The target was a DUF4189 domain-containing protein from Xanthomonas campestris, possibly represented by a single domain, and the binder was a nanobody. Their site of contact combined strands, loops and part of a helix. All structures were models, and gains, losses and ties in binding were calculated, not measured.

Target sequence: MGNIQCIPDEPVAGSSESEPTKPLPDGEWIKTWGAIARASDNSVGATSGKPTKKDAEEEALRQCSTGGGINCKVELAYQNQCVSLANSIGGSGSGGIATGGSVREAEERALSKCSGGNKSGCEIVYSKCSLPEFNKF

Starting nanobody: QVKLEESGGGLVQAGGSLRLSCAASGRTDSIAVTGWFRQTPGKERELVAAISWDGRSTHYADSVKGRFTISRDNAKSTVYLQMNSLKPEDTAVYYCAAVIFPDGEEYWGPGTQVTVSS

Structure prediction before any mutation:
Amino acid sequence: MGNIQCIPDEPVAGSSESEPTKPLPDGEWIKTWGAIARASDNSVGATSGKPTKKDAEEEALRQCSTGGGINCKVELAYQNQCVSLANSIGGSGSGGIATGGSVREAEERALSKCSGGNKSGCEIVYSKCSLPEFNKF
Amino acid sequence: QVKLEESGGGLVQAGGSLRLSCAASGRTDSIAVTGWFRQTPGKERELVAAISWDGRSTHYADSVKGRFTISRDNAKSTVYLQMNSLKPEDTAVYYCAAVIFPDGEEYWGPGTQVTVSS
């Protein structure tokens, strides 16, 4: 136990501040990245939880190519949030892809973009969040 | 935007068990992860355990592995810390925390005291 940490910001005078509420944690939360890549035939590769945008994009491209996709390109990279992909039922529409602050928001937005907003003609086929990770100092 | 409230702290003898609860309210669907931290006088707050909001990813500090279990109730916005085989060195104020999407803002509860006597 170090002396430097024994008396951090405790008030000395008769202050009525209740207790220190701000934590002094032994690490930090690090935001992570995800990405979606898409091939010419509309097959996809996806990843999440990567430390950098580049790592996420490269892994999404690798997943797309390994799955047999041709001319894979990154369609979306996202950080510390959720992504959702909607396809048209029966495969005739354009689909939709969106991010959001929750799975619900991402799914609602993806469905709204799918087939000109006709949600009954679309289904969610992928939802994922790129979660923060705690890195100890 | 998110409010956290701990409960379940108290006095327990060494070797005993205690279960902490953290009830979340507000925009809980934006929560990415929640966790428990603890602080003793003169030390930094230590991450004890964390769980993703979907319940599928967990993490534990080495000092509590095998003794503590973090879990989440899917039907409630509540996270639990089951603490077994308690030791005097587990004595601390335990804080629940949440990290939200997308900005990564942290929210904290007011804390609950756990005291483990010999």

Residues are numbered sequentially along each chain, not by an antibody scheme. The nanobody's CDR3 lay against target W29, K31, N80 and a pocket around C82 and C129. CDR1 reached target P132 and R104, while the framework met target P23 to D26 and F134. Each variant was built on, and compared with, the best design so far, called the incumbent. Replacements always refer to the nanobody.

P102M+G104L altered CDR3, where the proline made a backbone hydrogen bond to target N80 and the glycine grazed target K31 and N80. The variant came out ahead in the prediction and became the incumbent. M102 packed on target Q81 and G101 and paired its backbone with N80, plausibly using the amide hydrogen that proline lacks. L104 covered target W29, I30, K31, N80 and P132. Either could have supplied the gain.

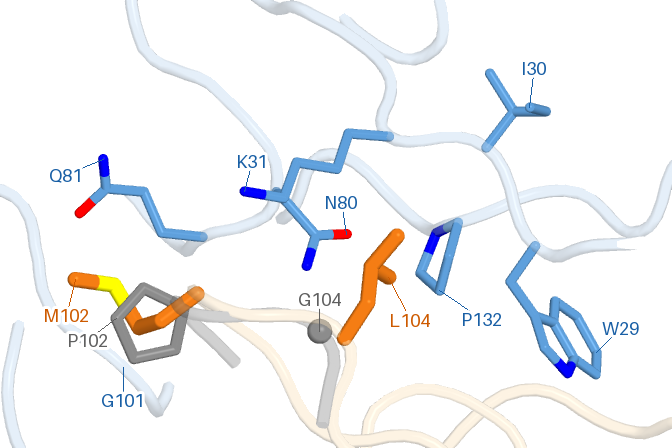
P102M+G104L, with old side chains in gray, new ones in orange and target residues, including W29, K31 and N80, in blue. The close-ups each come from a single predicted structure, whose polar contacts are dashed; some don't hold up in repeat predictions, and the text doesn't count them.

S30G+F101M changed a CDR1 serine that skimmed target G101 and the CDR3 phenylalanine that packed on target N80, Q81, C82, G101, C129 and L131. The modelled interface deteriorated sharply. M101 lost target N80 and G101, suggesting that a flexible chain filled the pocket less well than a ring. Binder R56 also approached the like-charged target K128.

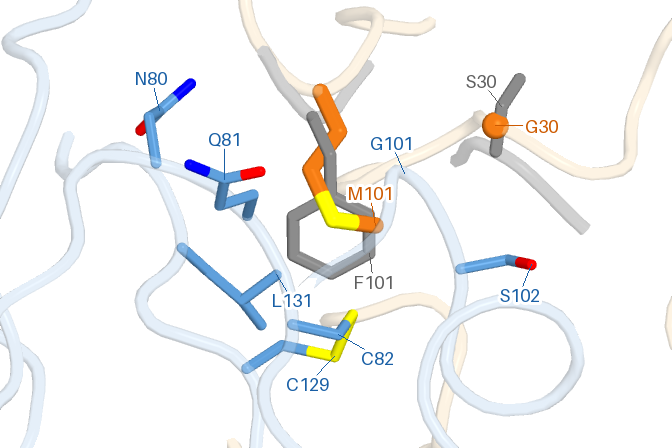
S30G+F101M beside target N80, C82, G101 and C129.

S52F+F101V replaced the same ring along with a CDR2 serine resting on target L131. This variant fell far behind in the prediction. No reliable pose emerged, so an underfilled pocket and crowding at binder position 52 remained conjectures.

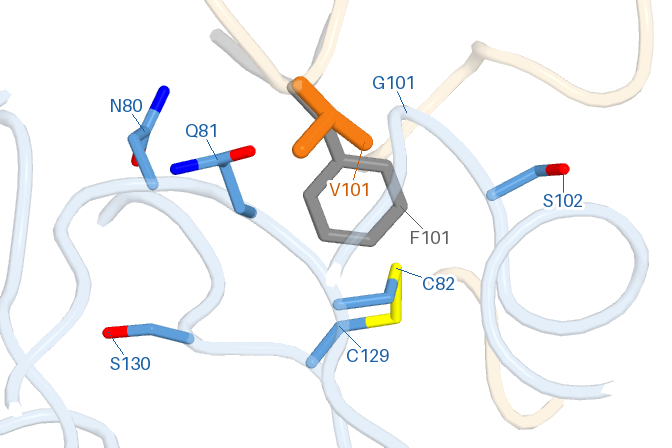
F101V near target N80, C82 and C129.

In V99I+M102Q, the CDR3 valine had packed on target W29 and P132, and the methionine on target Q81 and G101. The modelled interface deteriorated. Both sets of packing contacts survived, but Q102 lost backbone hydrogen bonds, including one to target K31. Its new bond to target Q81 may not have repaid the cost of burying a polar group.

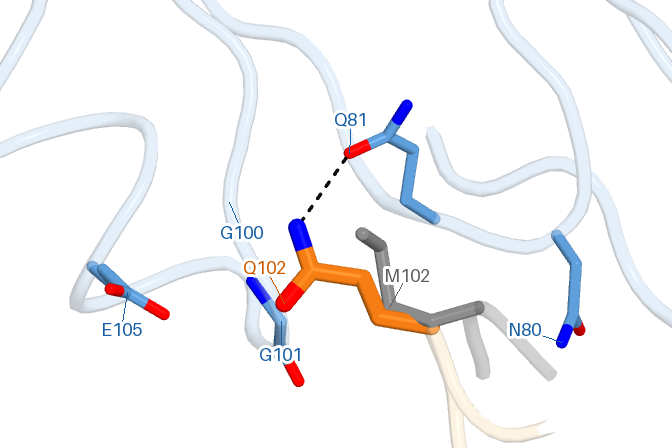
M102Q with target N80, Q81 and G101.

V99I+E106M paired the same valine replacement with one at a CDR3 glutamate lying on target W29. The prediction placed it behind the incumbent. Both new residues touched target W29, but I99 lost P132, hinting that the extra carbon fitted poorly.

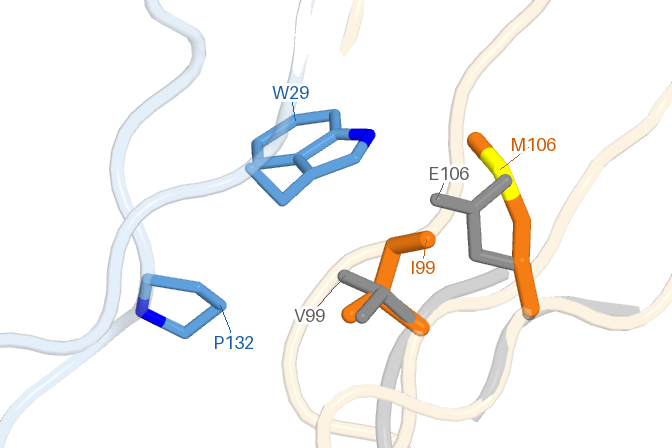
V99I+E106M against target W29 and P132.

V99L+I100T+F101L rewrote consecutive residues that had, respectively, packed on target W29 and P132, hydrogen-bonded through the backbone to target N80, and filled the pocket. It came out behind in the prediction. The pose shifted: L99 left its partners, T100 lost the bond, L101 kept only target N80 and G101, and framework F37 left target P25 and F134. This stretch of CDR3 probably helped set the binder's orientation.

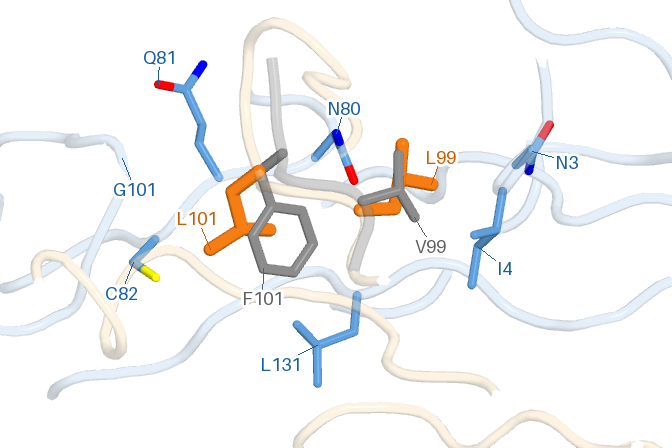
V99L+F101L near target I4, N80 and G101, with the old binder laid onto the new pose.

M102L+L104F revisited the methionine on target Q81 and G101 and the leuc­ine spanning target W29 to K31, N80 and P132. The modelled interface improved, and both replacements were carried forward. L102 kept the packing and the backbone pairing with target N80, while F104 kept all its predecessor's partners except N80. The contacts did not explain the gain.

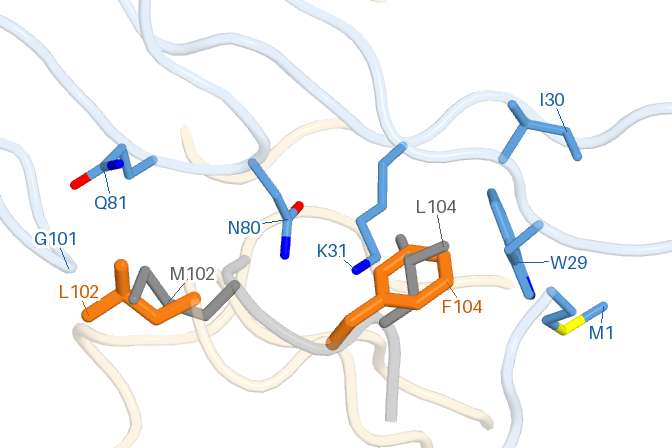
M102L+L104F beside target W29, K31, N80 and Q81.

D29G+A32Y+S52Y removed the CDR1 salt bridge to target R104 and enlarged small residues beside target P132 and L131. The variant came out far behind in the prediction and could not be docked with confidence. Lost charge pairing and crowding by the tyrosines were both possible causes.

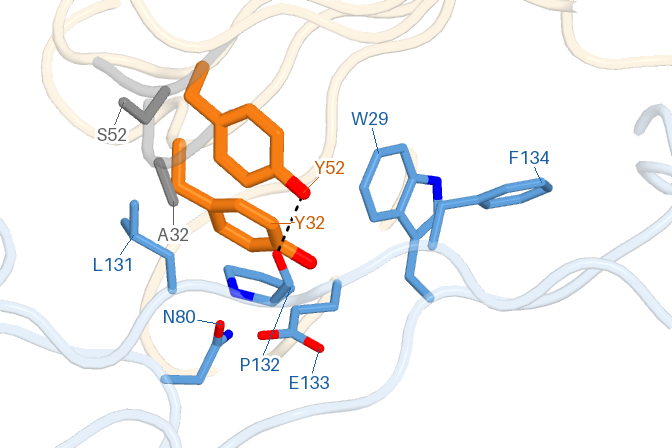
A32Y+S52Y near target L131, P132 and F134.

F101W+F104L+E105D changed the ring in the pocket, the ring on target W29 and a glutamate with no stable contact. Here the modelled interface deteriorated. W101 kept the same partners, L104 regained target N80, and D105 stayed clear. Reverting position 104 or enlarging the pocket ring might have been costly, but the contacts showed no clear cause.

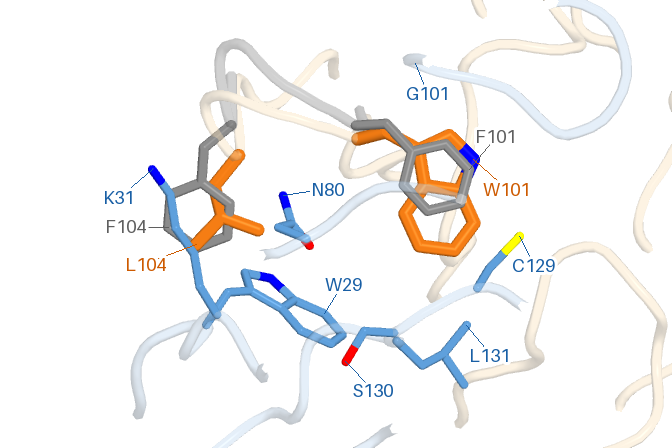
F101W+F104L with target W29, N80, C129 and L131.

D29E+F101M+F104L changed those two rings and lengthened the aspartate paired with target R104. A large deterioration of the modelled interface followed. E29 preserved the salt bridge, but M101 lost target N80 and L131, and binder I100 lost its bond to N80. As in the earlier F101M variant, binder R56 neared target K128, so poor pocket filling and repulsion may both have contributed.

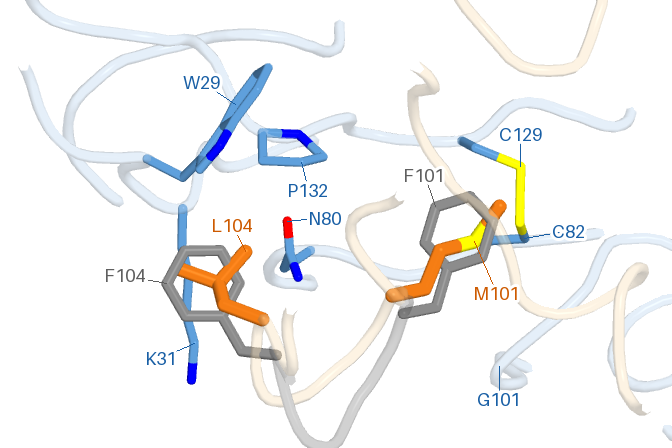
F101M+F104L near target W29, N80, C82 and C129.

V33D+I100L+F101K altered a CDR1 valine on target W29 and P132, the isoleucine bonded to target N80, and the pocket phenylalanine. The prediction put it far behind, with no trustworthy arrangement of the chains. Charges on largely nonpolar surfaces, where they would shed water without compensation, were a likely cause.

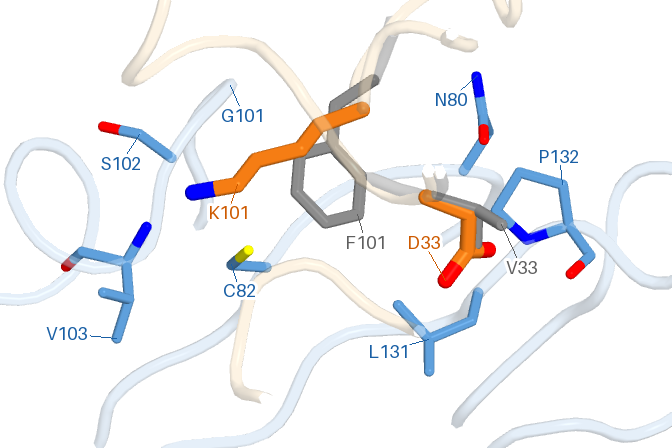
V33D+F101K near target C82, L131 and P132, with the variant laid onto the earlier design's pose.

V33M+R56I+F104G changed that valine again, a CDR2 arginine without a steady partner, and the ring on target W29, I30, K31 and P132. It came out ahead in the prediction and became the incumbent. M33 added target L131 to the valine's contacts, whereas I56 made no lasting contact. G104 gave up its packing, but the backbones of binder L102 and D103 regained bonds to target K31. These gains may have outweighed the missing ring, although no replacement was tested alone.

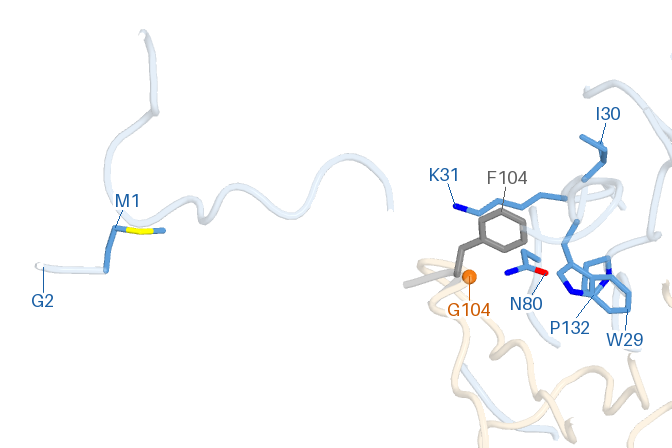
F104G beside target W29, K31, N80 and P132.

M33I+W53I replaced that methionine, on target W29, L131 and P132, and a CDR2 tryptophan on target V103 and C129. The modelled interface deteriorated. I33 no longer reached target L131 and I53 had no persistent contact, suggesting that both side chains were too short.

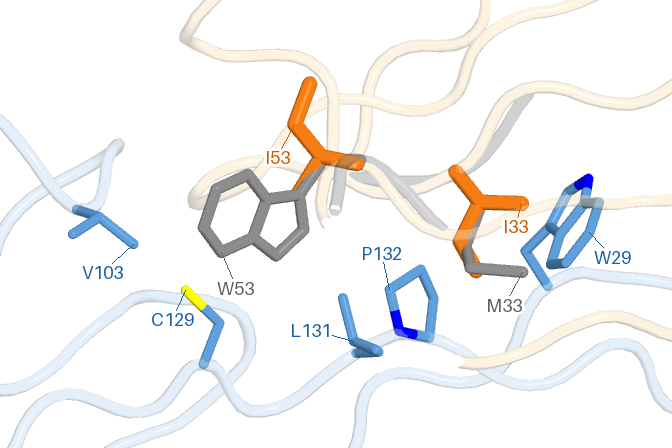
M33I+W53I with target W29, V103, C129 and L131.

S30T+G104N+E106V changed a serine brushing target G101, a glycine brushing target K31 and N80, and the glutamate on target W29. The prediction was essentially level, and the incumbent was retained. N104 hydrogen-bonded to target N80 and the W29 backbone, but V106 scarcely reached W29, and binder I100 and D103 lost their backbone bonds. Gains and losses apparently cancelled.

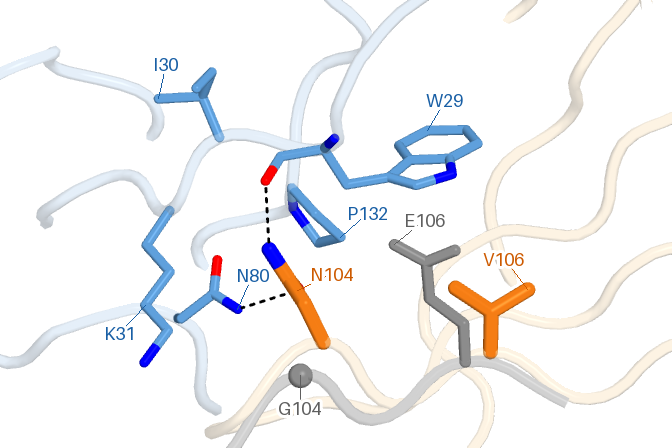
G104N+E106V near target W29, K31 and N80.

S52F+V99D+D103E altered the serine on target L131, the valine on target W29 and P132, and an aspartate whose backbone bonded to target K31. The variant ended far behind in the prediction, and its placement was uncertain. A carboxylate on a nonpolar patch was one suspect, and bulk at binder position 52 another.

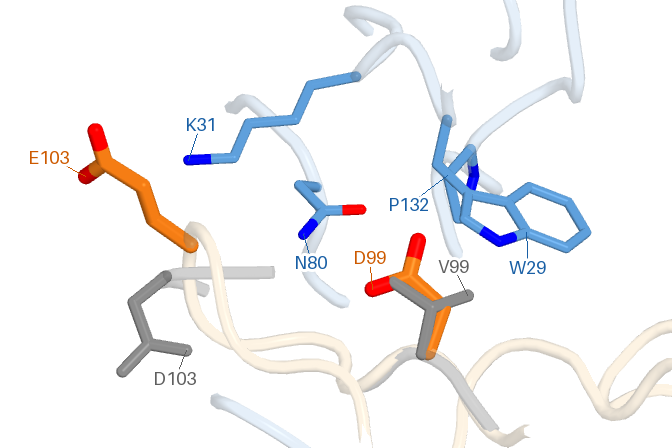
V99D+D103E near target W29, K31 and P132, with the variant laid onto the earlier design's pose.

F101L+D103M replaced the pocket ring and that same aspartate. It came out behind in the prediction. M103 kept the backbone bond, but L101 lost target C82, C129 and L131, probably because leucine could not span the pocket.

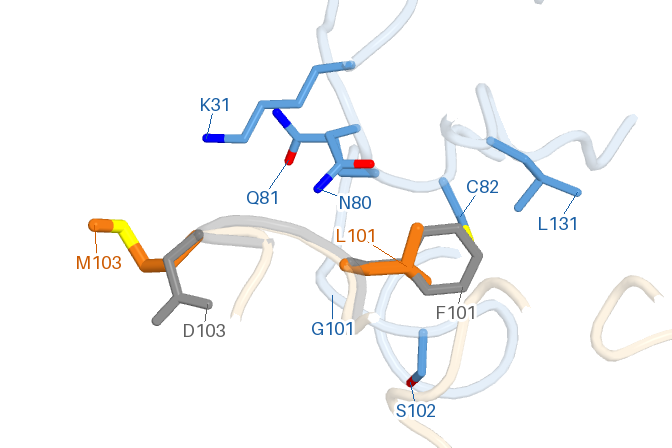
F101L+D103M with target K31, C82, C129 and L131.

The best design overall was therefore the incumbent established by V33M+R56I+F104G. With position 104 back at glycine, it differed from the start by V33M+R56I+P102L. It came out far ahead of the start in the prediction, with a confidently modelled interface.

Final nanobody: QVKLEESGGGLVQAGGSLRLSCAASGRTDSIAMTGWFRQTPGKERELVAAISWDGISTHYADSVKGRFTISRDNAKSTVYLQMNSLKPEDTAVYYCAAVIFLDGEEYWGPGTQVTVSS

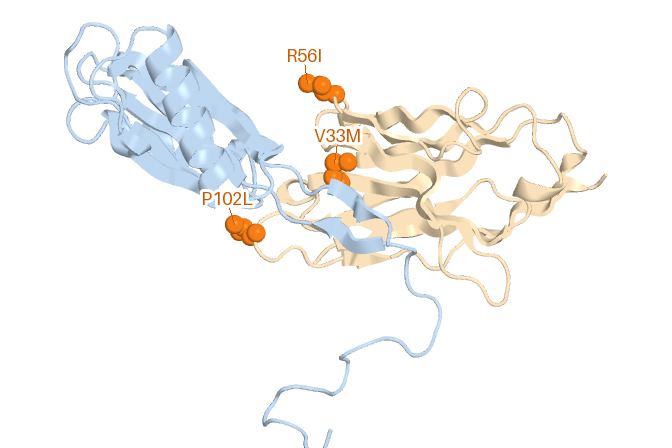
The final complex, with the target in pale blue, the binder in pale orange and side chains differing from the start as orange spheres.

The predictions favored phenylalanine at binder position 101, in the pocket formed by target N80, Q81, C82, G101, C129 and L131. Every variant replacing it fell behind, although each carried other replacements too. They also favored a nonpolar residue at binder position 102 able to pair its backbone with target N80, valine at 99 and methionine at 33 over target W29 and P132, and tryptophan at 53 against target V103 and C129. The best design retained the salt bridge from binder D29 to target R104 and the framework contacts along target P23 to D26, while binder position 104 accommodated both large and small residues. The predictions argued against charges at binder positions 33, 99 and 101, and against aromatic bulk at 52, where serine sat close to target L131.